Researcher: The target is the bacterial phosphatase YidA: MKYKIMVLDIDGTLTNSEKKITPKTHDALIDYQERGGKIAIASGRPTKGILPYAEKLDLKKYGGFIMAFNGGKIINCQSGETVFSANLPLKFLPEICDEVYKTNIGINTYEGDCLIAGNGVNEYTMVESNIIGLKIKEVEDFVSYVNFDINKCLLSGNPAEVVELEKVLSKRVGDKLGVFRSEPFFLEVVPKGIDKARSIDNLIKTLGIKTEECIACGDGFNDITMVEYAGLGVGMANANDKLKAVADFITSSNDEDGIAYVVEKFTK

The starting nanobody is: EVQLVESGGGLVQPGRSLTLSCAASGFTISLWSVGWYRQAPGKQRELVAAIFHPFIYYADSVKGRFTISRDNAKNSIYLQMNSLRPEDTALYYCAAFDYYTKDDYWGQGTQVTVSS

Modelled complex:
Amino acid sequence: MKYKIMVLDIDGTLTNSEKKITPKTHDALIDYQERGGKIAIASGRPTKGILPYAEKLDLKKYGGFIMAFNGGKIINCQSGETVFSANLPLKFLPEICDEVYKTNIGINTYEGDCLIAGNGVNEYTMVESNIIGLKIKEVEDFVSYVNFDINKCLLSGNPAEVVELEKVLSKRVGDKLGVFRSEPFFLEVVPKGIDKARSIDNLIKTLGIKTEECIACGDGFNDITMVEYAGLGVGMANANDKLKAVADFITSSNDEDGIAYVVEKFTK
Amino acid sequence: EVQLVESGGGLVQPGRSLTLSCAASGFTISLWSVGWYRQAPGKQRELVAAIFHPFIYYADSVKGRFTISRDNAKNSIYLQMNSLRPEDTALYYCAAFDYYTKDDYWGQGTQVTVSS
């Protein structure tokens, strides 16, 4: 089999507009894995937000992978081991919170099944909680509470305040951390150099898989690097024009089982 | 010369419907996160509804009553507001966020007044 691993985004790629993996797509991906193919699910979500999809595709049985936080953490689904983790150095939390606490912006991170919320819970905290499906645990002293490894903080608040906080934090820690808005109301604080392409490269080297043997499928802006990187970069029909411009192949939309088509065309 | 121009605001009776429109120029909205925000007198501007791929978000206070949509061919964003309440009275703003440049743009706002 030429393509030994398929790397798939979730929303807009693996799942349809109803946020489901269809029976046709499911069966195609099970067949690929039965034939010895590996699957990695790559998402901006924390690990627990990806796990239901990994379970639905039996990644534990077939030895698939979760690539959480846009590749900041890679987990072997079979062993449960962390293959790679780019941790946010906790020594920066005091500096981050010093600026956050001057605002009405919330600071969020992830522990187990919970979104850990500091500096209050606001409507934008609720946006994040609803997206990832984790319940909120509000803590009084975020810096003291977070005494475990984390991969990122998500700062959530009113867009006008978020723009200003972005400027302040970029000046204060931007030479050491990634600080950028992913939405008008979301400010990401991450280790430098996190992207899906670099994460795929880290993973496939541990597996002895060449870039030319990798398929990557996506539809969003955070998928562009992995689609460009892979030996076969696949854009969904519903993908943005920038992603389509770097893709080697455009498949059907996520509502027309585009991933099943890729499995049929390129892996059989 | 990016511009967002809202229209469709006005005075309406409780329980009625209203459609807000936002015409975008100088950019293509299909690549962007878009949303409607509102500001009541003496309050902070709050998010009402947003499309930010692959998600659509609605504030709890408007779920089931309001629908955000995007028409890429007309480069326009809409907010369909059904079952309007006096509490929906506010200045409504259209907003867009460019993922690549990290720039955001705001319209001037359109007033919605729900009153008997």

Modeller: Every structure and binding outcome discussed here is a computational prediction, not a measurement.

Researcher: Numbering each chain sequentially, the first step is P54Q, in the binder's CDR2. Pro54 rests against the target's Asp11 and has a backbone hydrogen bond with its Lys19. Does binding survive P54Q intact?

Modeller: No, it is predicted to weaken sharply. No reliable bound arrangement emerges, so there are no new contacts to read. Glutamine may be too long to fit beside these target loop residues. The starting design remains the template, the best design so far, on which the next replacement is made.

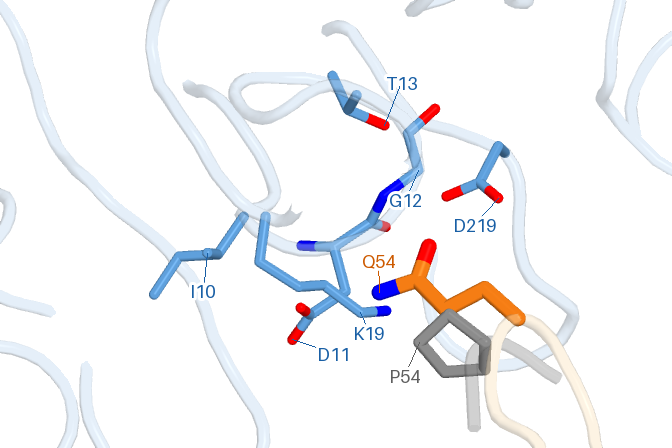
P54Q is overlaid on the template's pose near target Asp11 and Lys19, with the old side chain gray, the new one orange and target residues blue. Each close-up shows one of several predicted models, with close polar atoms joined by dashes; the discussion ignores those that don't recur across predictions.

Researcher: In CDR2, His53 touches the target's Asp219 and hydrogen-bonds to it. Does H53D make the binder stickier?

Modeller: No, much less sticky in the prediction, and it cannot be placed with confidence. Putting one carboxylate beside another probably exchanges a hydrogen bond for repulsion. His53 stays.

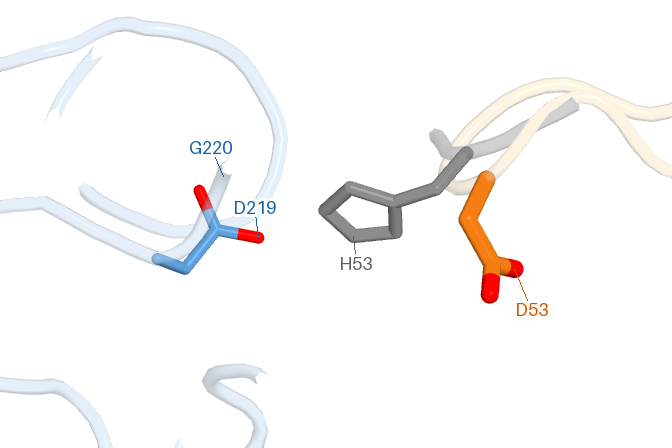
H53D is overlaid on the template's pose beside target Asp219 and Gly220.

Researcher: Phe97, in CDR3, lies along the target's Arg181, Ser182, Glu183 and Pro184. Is binding diminished in the F97Y variant?

Modeller: No, predicted binding is about the same. Tyr97 keeps that packing except at Ser182 and hydrogen-bonds to the Arg181 backbone, while binder Tyr99 gains packing and a hydrogen bond with Glu183. The shared aromatic ring seems to be what matters. With no clear gain, the template keeps Phe97.

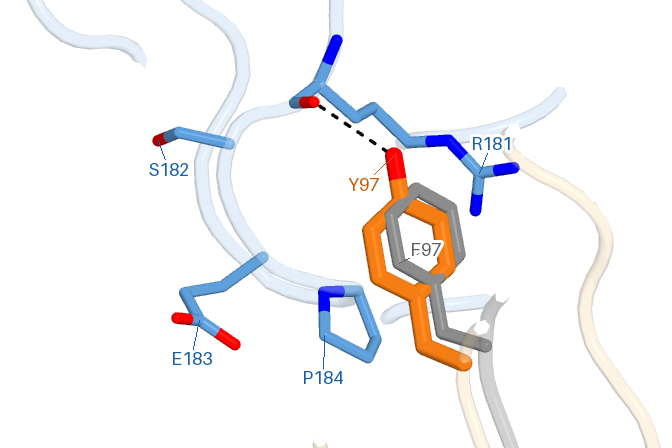
F97Y is shown with target Arg181, Ser182, Glu183 and Pro184.

Researcher: Could F97V, replacing the same ring along target Arg181 to Pro184, boost binding?

Modeller: No, it likely reduces binding greatly, as the prediction finds no convincing complex. A short, branched valine presumably cannot cover the stretch of strand and loop that a ring spans.

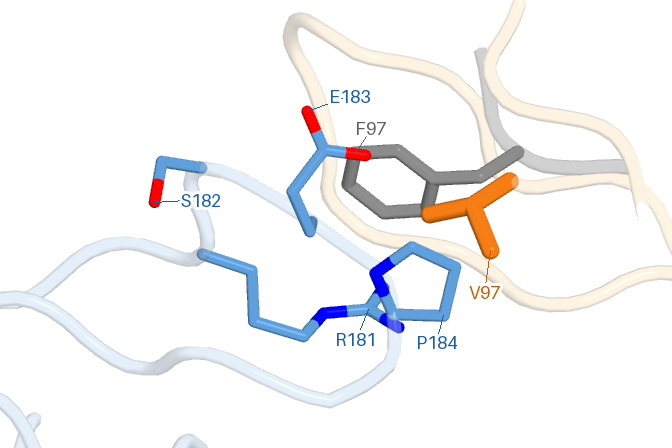
F97V is laid onto the template's pose beside target Arg181 through Pro184.

Researcher: P54E changes the CDR2 proline that contacts target Asp11 and Lys19. Is binding worse or better?

Modeller: Far worse, as modelled, with no dependable placement of the binder. Glutamate would bring negative charge near Asp11, but neutral glutamine also fares badly, so size may be the common problem. Pro54 stays.

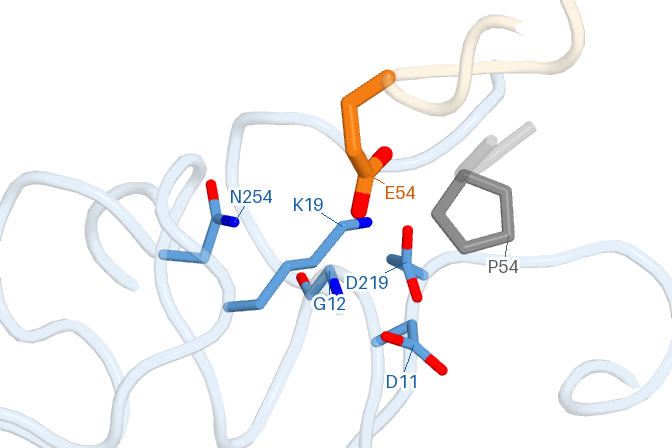
P54E is overlaid on the template's pose near target Asp11, Lys19 and Asp219.

Researcher: Next along CDR2, Phe55 sits against the target's Ile131. Will F55V let the binder engage more strongly?

Modeller: No, it is expected to engage far less strongly, and its position becomes uncertain. Valine is hydrophobic too, but may be too short to reach this nonpolar spot on the target's helix. It is not kept.

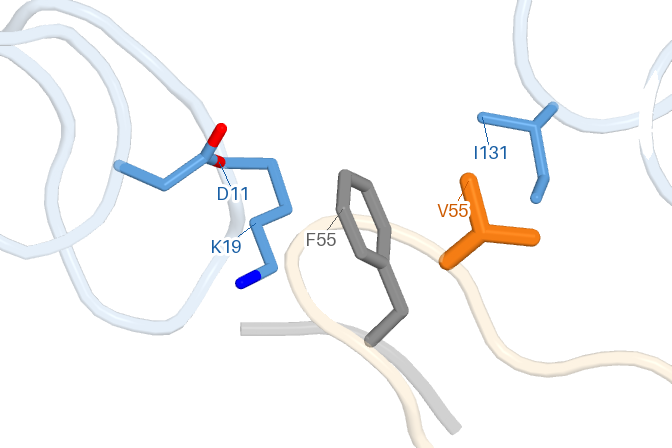
F55V is shown with target Asp11, Lys19 and Ile131.

Researcher: F55R puts a long, charged side chain in place of that ring on target Ile131. Does binding survive intact?

Modeller: No, computed binding weakens severely, leaving no trustworthy complex. Arginine has the reach, but its charged tip is probably a poor partner for isoleucine. Both replacements point to a need for hydrophobic bulk, and Phe55 stays.

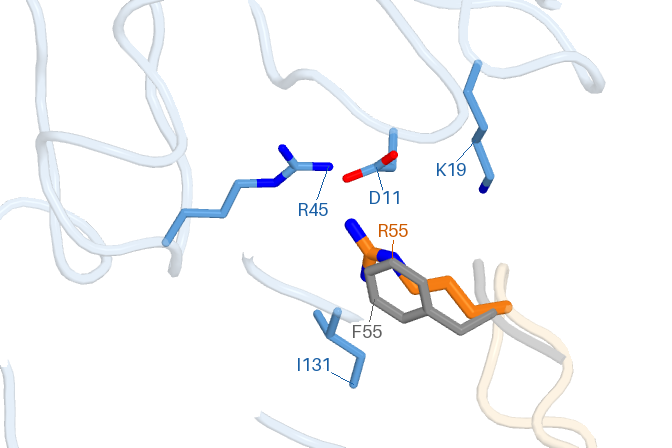
F55R is laid onto the template's pose among target Asp11, Lys19, Arg45 and Ile131.

Researcher: Lys102, in CDR3, leans on the target's Phe180 and forms backbone-mediated hydrogen bonds with its Arg181. Does K102W make the binder stickier?

Modeller: No, it is predicted to be far less sticky, with no well-defined way of docking. A rigid indole may crowd the target strand and disturb the hydrogen bonds that flexible lysine allows. The template is unchanged.

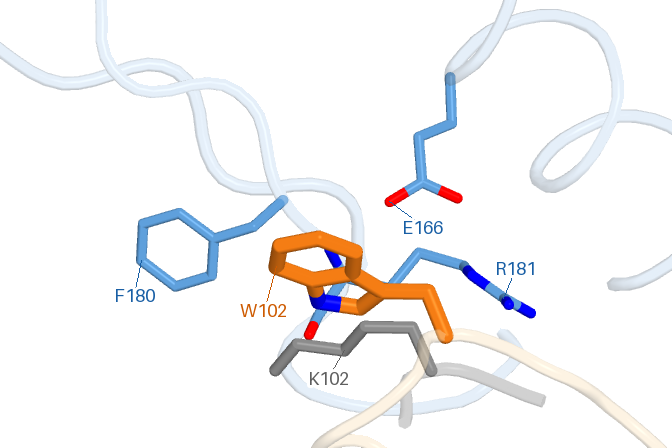
K102W is overlaid on the template's pose near target Glu166, Phe180 and Arg181.

Researcher: Also in CDR3, Tyr100 contacts the target's Phe221 and Lys242. Is binding diminished in the Y100E variant?

Modeller: No, predicted binding is greatly enhanced. Glu100 still touches both helical residues and adds a salt bridge with Lys242. Binder Tyr99 also gains packing and a hydrogen bond with target Glu183. The charge pair is the likelier cause, since the same Tyr99 contacts accompany F97Y without a clear benefit. This variant becomes the template.

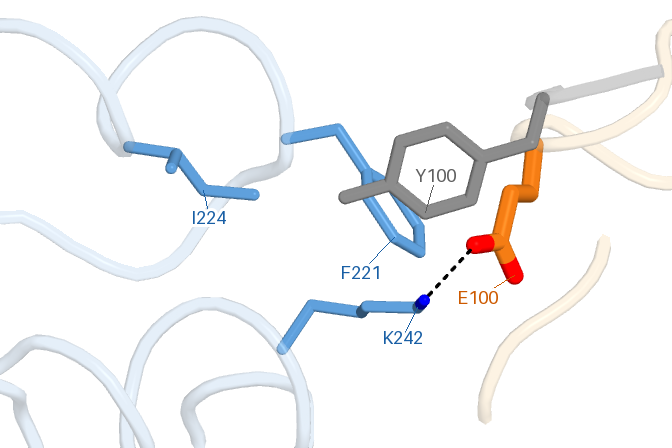
Y100E is shown with target Phe221, Ile224 and Lys242.

Researcher: In this template, binder Phe97 covers target Arg181, Glu183 and Pro184. Could F97R boost binding?

Modeller: No, the prediction is a steep drop, with no credible bound structure. Although Glu183 offers an opposite charge, arginine would also lie near Arg181, and it probably cannot reproduce the ring's packing. Phe97 stays.

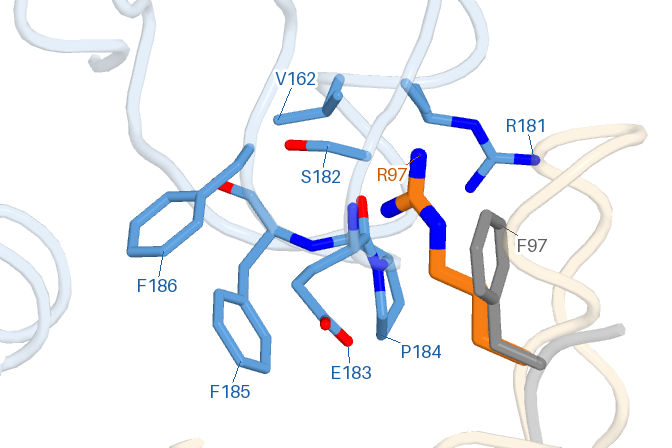
F97R is laid onto the template's pose near target Val162 and Arg181 through Phe186.

Researcher: Tyr57, in CDR2, rests on the target's Val127. Is binding worse or better with Y57D?

Modeller: Much worse, by prediction, though Asp57 still touches Val127. In the binder's framework, Gln44 gains contacts with target Asn158 and Glu161, Leu47 gains a backbone hydrogen bond with target Tyr124, and Trp106 loses target Pro159. A small acid probably suits the nonpolar valine poorly, and the scattered changes suggest that the binder shifts. Tyr57 stays.

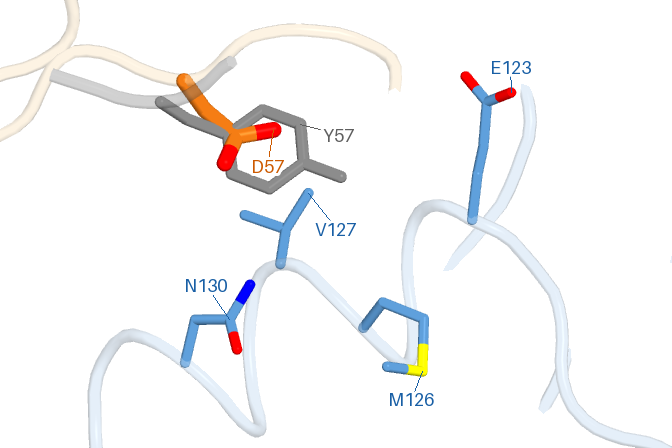
Y57D is shown with target Glu123, Met126, Val127 and Asn130.

Researcher: F97I puts an aliphatic side chain where the binder's ring meets target Arg181, Glu183 and Pro184. Will it let the binder engage more strongly?

Modeller: No, far less strongly in the model, which gives no reliable docking. Hydrophobicity alone appears insufficient here, perhaps because a branched chain lacks the broad, flat face of a ring. The template is unchanged.

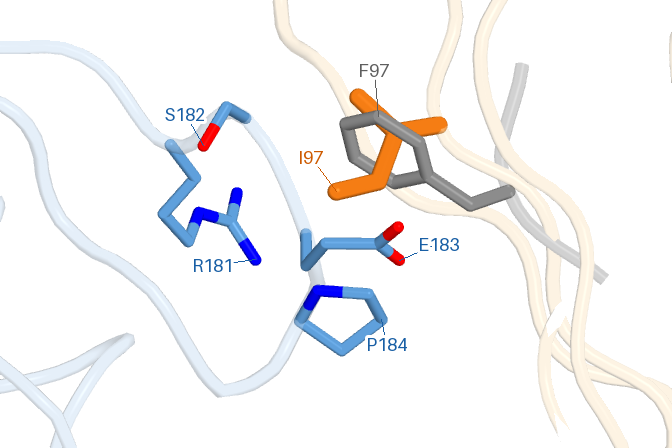
F97I is shown beside target Arg181 through Pro184.

Researcher: F97V comes up again, now with Glu100 in the binder, removing the ring from those same target residues. Does binding survive intact?

Modeller: No, it is again predicted to weaken drastically, and the complex is uncertain. The salt bridge at Glu100 apparently cannot make up for the missing ring, so Phe97 remains.

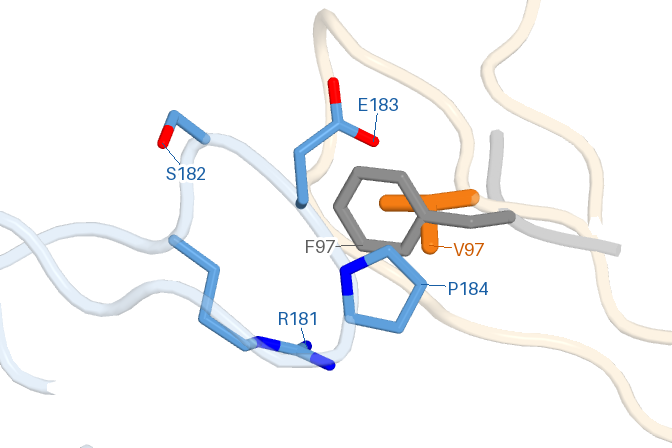
F97V is shown with target Arg181, Ser182, Glu183 and Pro184.

Researcher: Ser33, in CDR1, hydrogen-bonds to the target's Glu183. Does S33V make the binder stickier?

Modeller: No, much less sticky as computed, with no settled position on the target. Valine lacks the hydroxyl and adds bulk, which probably crowds the carboxylate while depriving it of a partner. Ser33 stays.

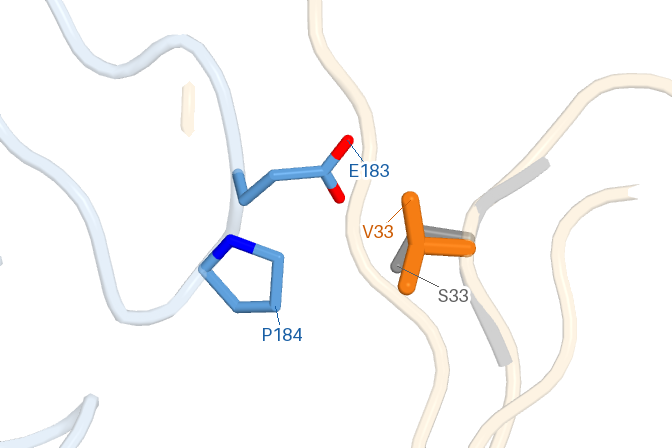
S33V is overlaid on the template's pose beside target Glu183 and Pro184.

Researcher: Phe52, in CDR2, nestles among the target's Val127, Ile131, Glu183 and Phe185. Is binding diminished in the F52I variant?

Modeller: No, it is predicted to be enhanced. Ile52 gives up Val127 but keeps the others. Binder Leu47, Phe97 and Lys102 gain packing against target Phe185, Ser182 and Phe180 respectively, though Lys102 loses a hydrogen bond to the target's Arg181 backbone. A smaller hydrophobic residue may let the surrounding interface settle closer. F52I joins Y100E in the template.

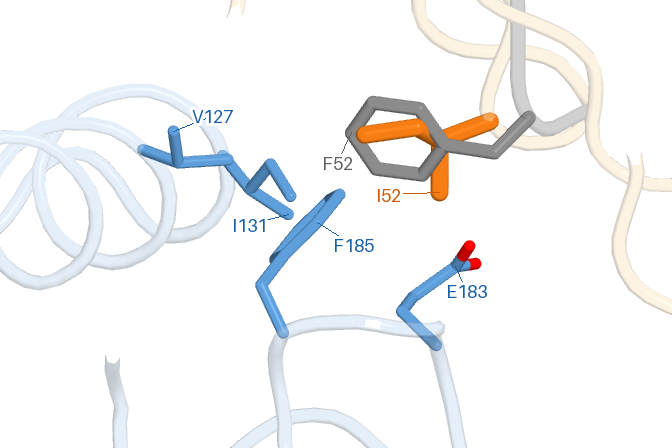
F52I is shown with target Val127, Ile131, Glu183 and Phe185.

Researcher: Binder Pro54 still rests against target Asp11. Could P54G boost binding?

Modeller: Yes, it likely does, according to the prediction. Gly54 only grazes target Lys19, so the contacts do not explain the gain. Glycine may relieve crowding or let CDR2 turn more comfortably, which would fit the losses with the longer glutamine and glutamate. P54G enters the template.

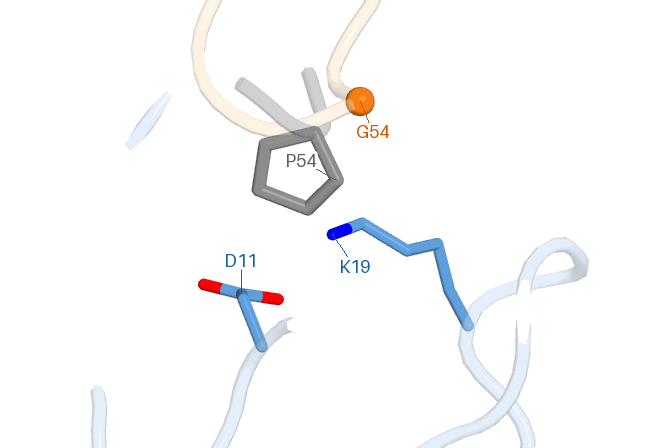
P54G is shown with target Asp11 and Lys19.

Researcher: Binder Phe97 now spans target Arg181, Ser182, Glu183 and Pro184. Is binding worse or better with F97N?

Modeller: Far worse, as modelled. Asn97 merely brushes Ser182, Glu183 and Pro184. Binder Leu47 also loses its backbone hydrogen bond with target Glu123, and binder Tyr99 its packing against Glu183. A small polar amide probably leaves the ring's space unfilled and loosens other contacts. Phe97 stays.

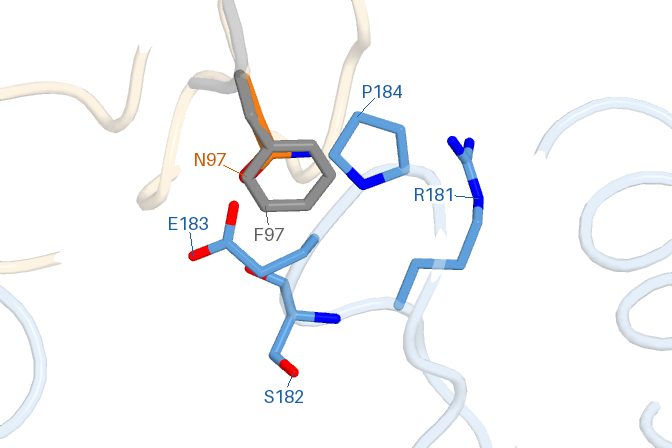
F97N is shown beside target Arg181 through Pro184.

Researcher: Which design ranks highest overall?

Modeller: The one carrying F52I, P54G and Y100E, which has a confidently modelled interface and is predicted to bind far better than the start. Its sequence is: EVQLVESGGGLVQPGRSLTLSCAASGFTISLWSVGWYRQAPGKQRELVAAIIHGFIYYADSVKGRFTISRDNAKNSIYLQMNSLRPEDTALYYCAAFDYETKDDYWGQGTQVTVSS

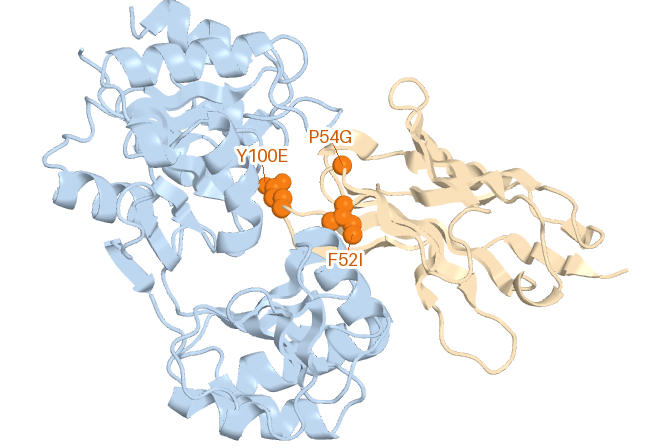
The whole final complex is shown with the target pale blue, the binder pale orange and the replacements F52I, P54G and Y100E as orange spheres.

Researcher: What does this target want from a binder?

Modeller: The predictions favor a close fit around the target's stretch from Phe180 to Phe185. Binder position 97 needs an aromatic ring there, with phenylalanine and tyrosine about equal. Around it, binder Ser33 and Tyr99 hydrogen-bond to target Glu183, while binder Lys102 and Asp104 hold target Arg181 through a backbone hydrogen bond and a salt bridge. At binder position 100, they favor glutamate opposite target Lys242.

In CDR2, they favor hydrophobic side chains facing the target's helix at Val127 and Ile131: isoleucine over phenylalanine at 52, and rings at 55 and 57. Glycine does best at 54, and histidine beats aspartate at 53. The framework's Tyr37, Leu47 and Trp106 add packing around target Tyr124, Pro159 and Phe185, though no replacement tests them.

The changes to avoid in the binder are non-aromatic residues at 97, long side chains at 54, aspartate at 53 or 57, valine or arginine at 55, valine at 33 and tryptophan at 102. Added charge is predicted to pay where it meets an opposite charge and preserves the existing packing.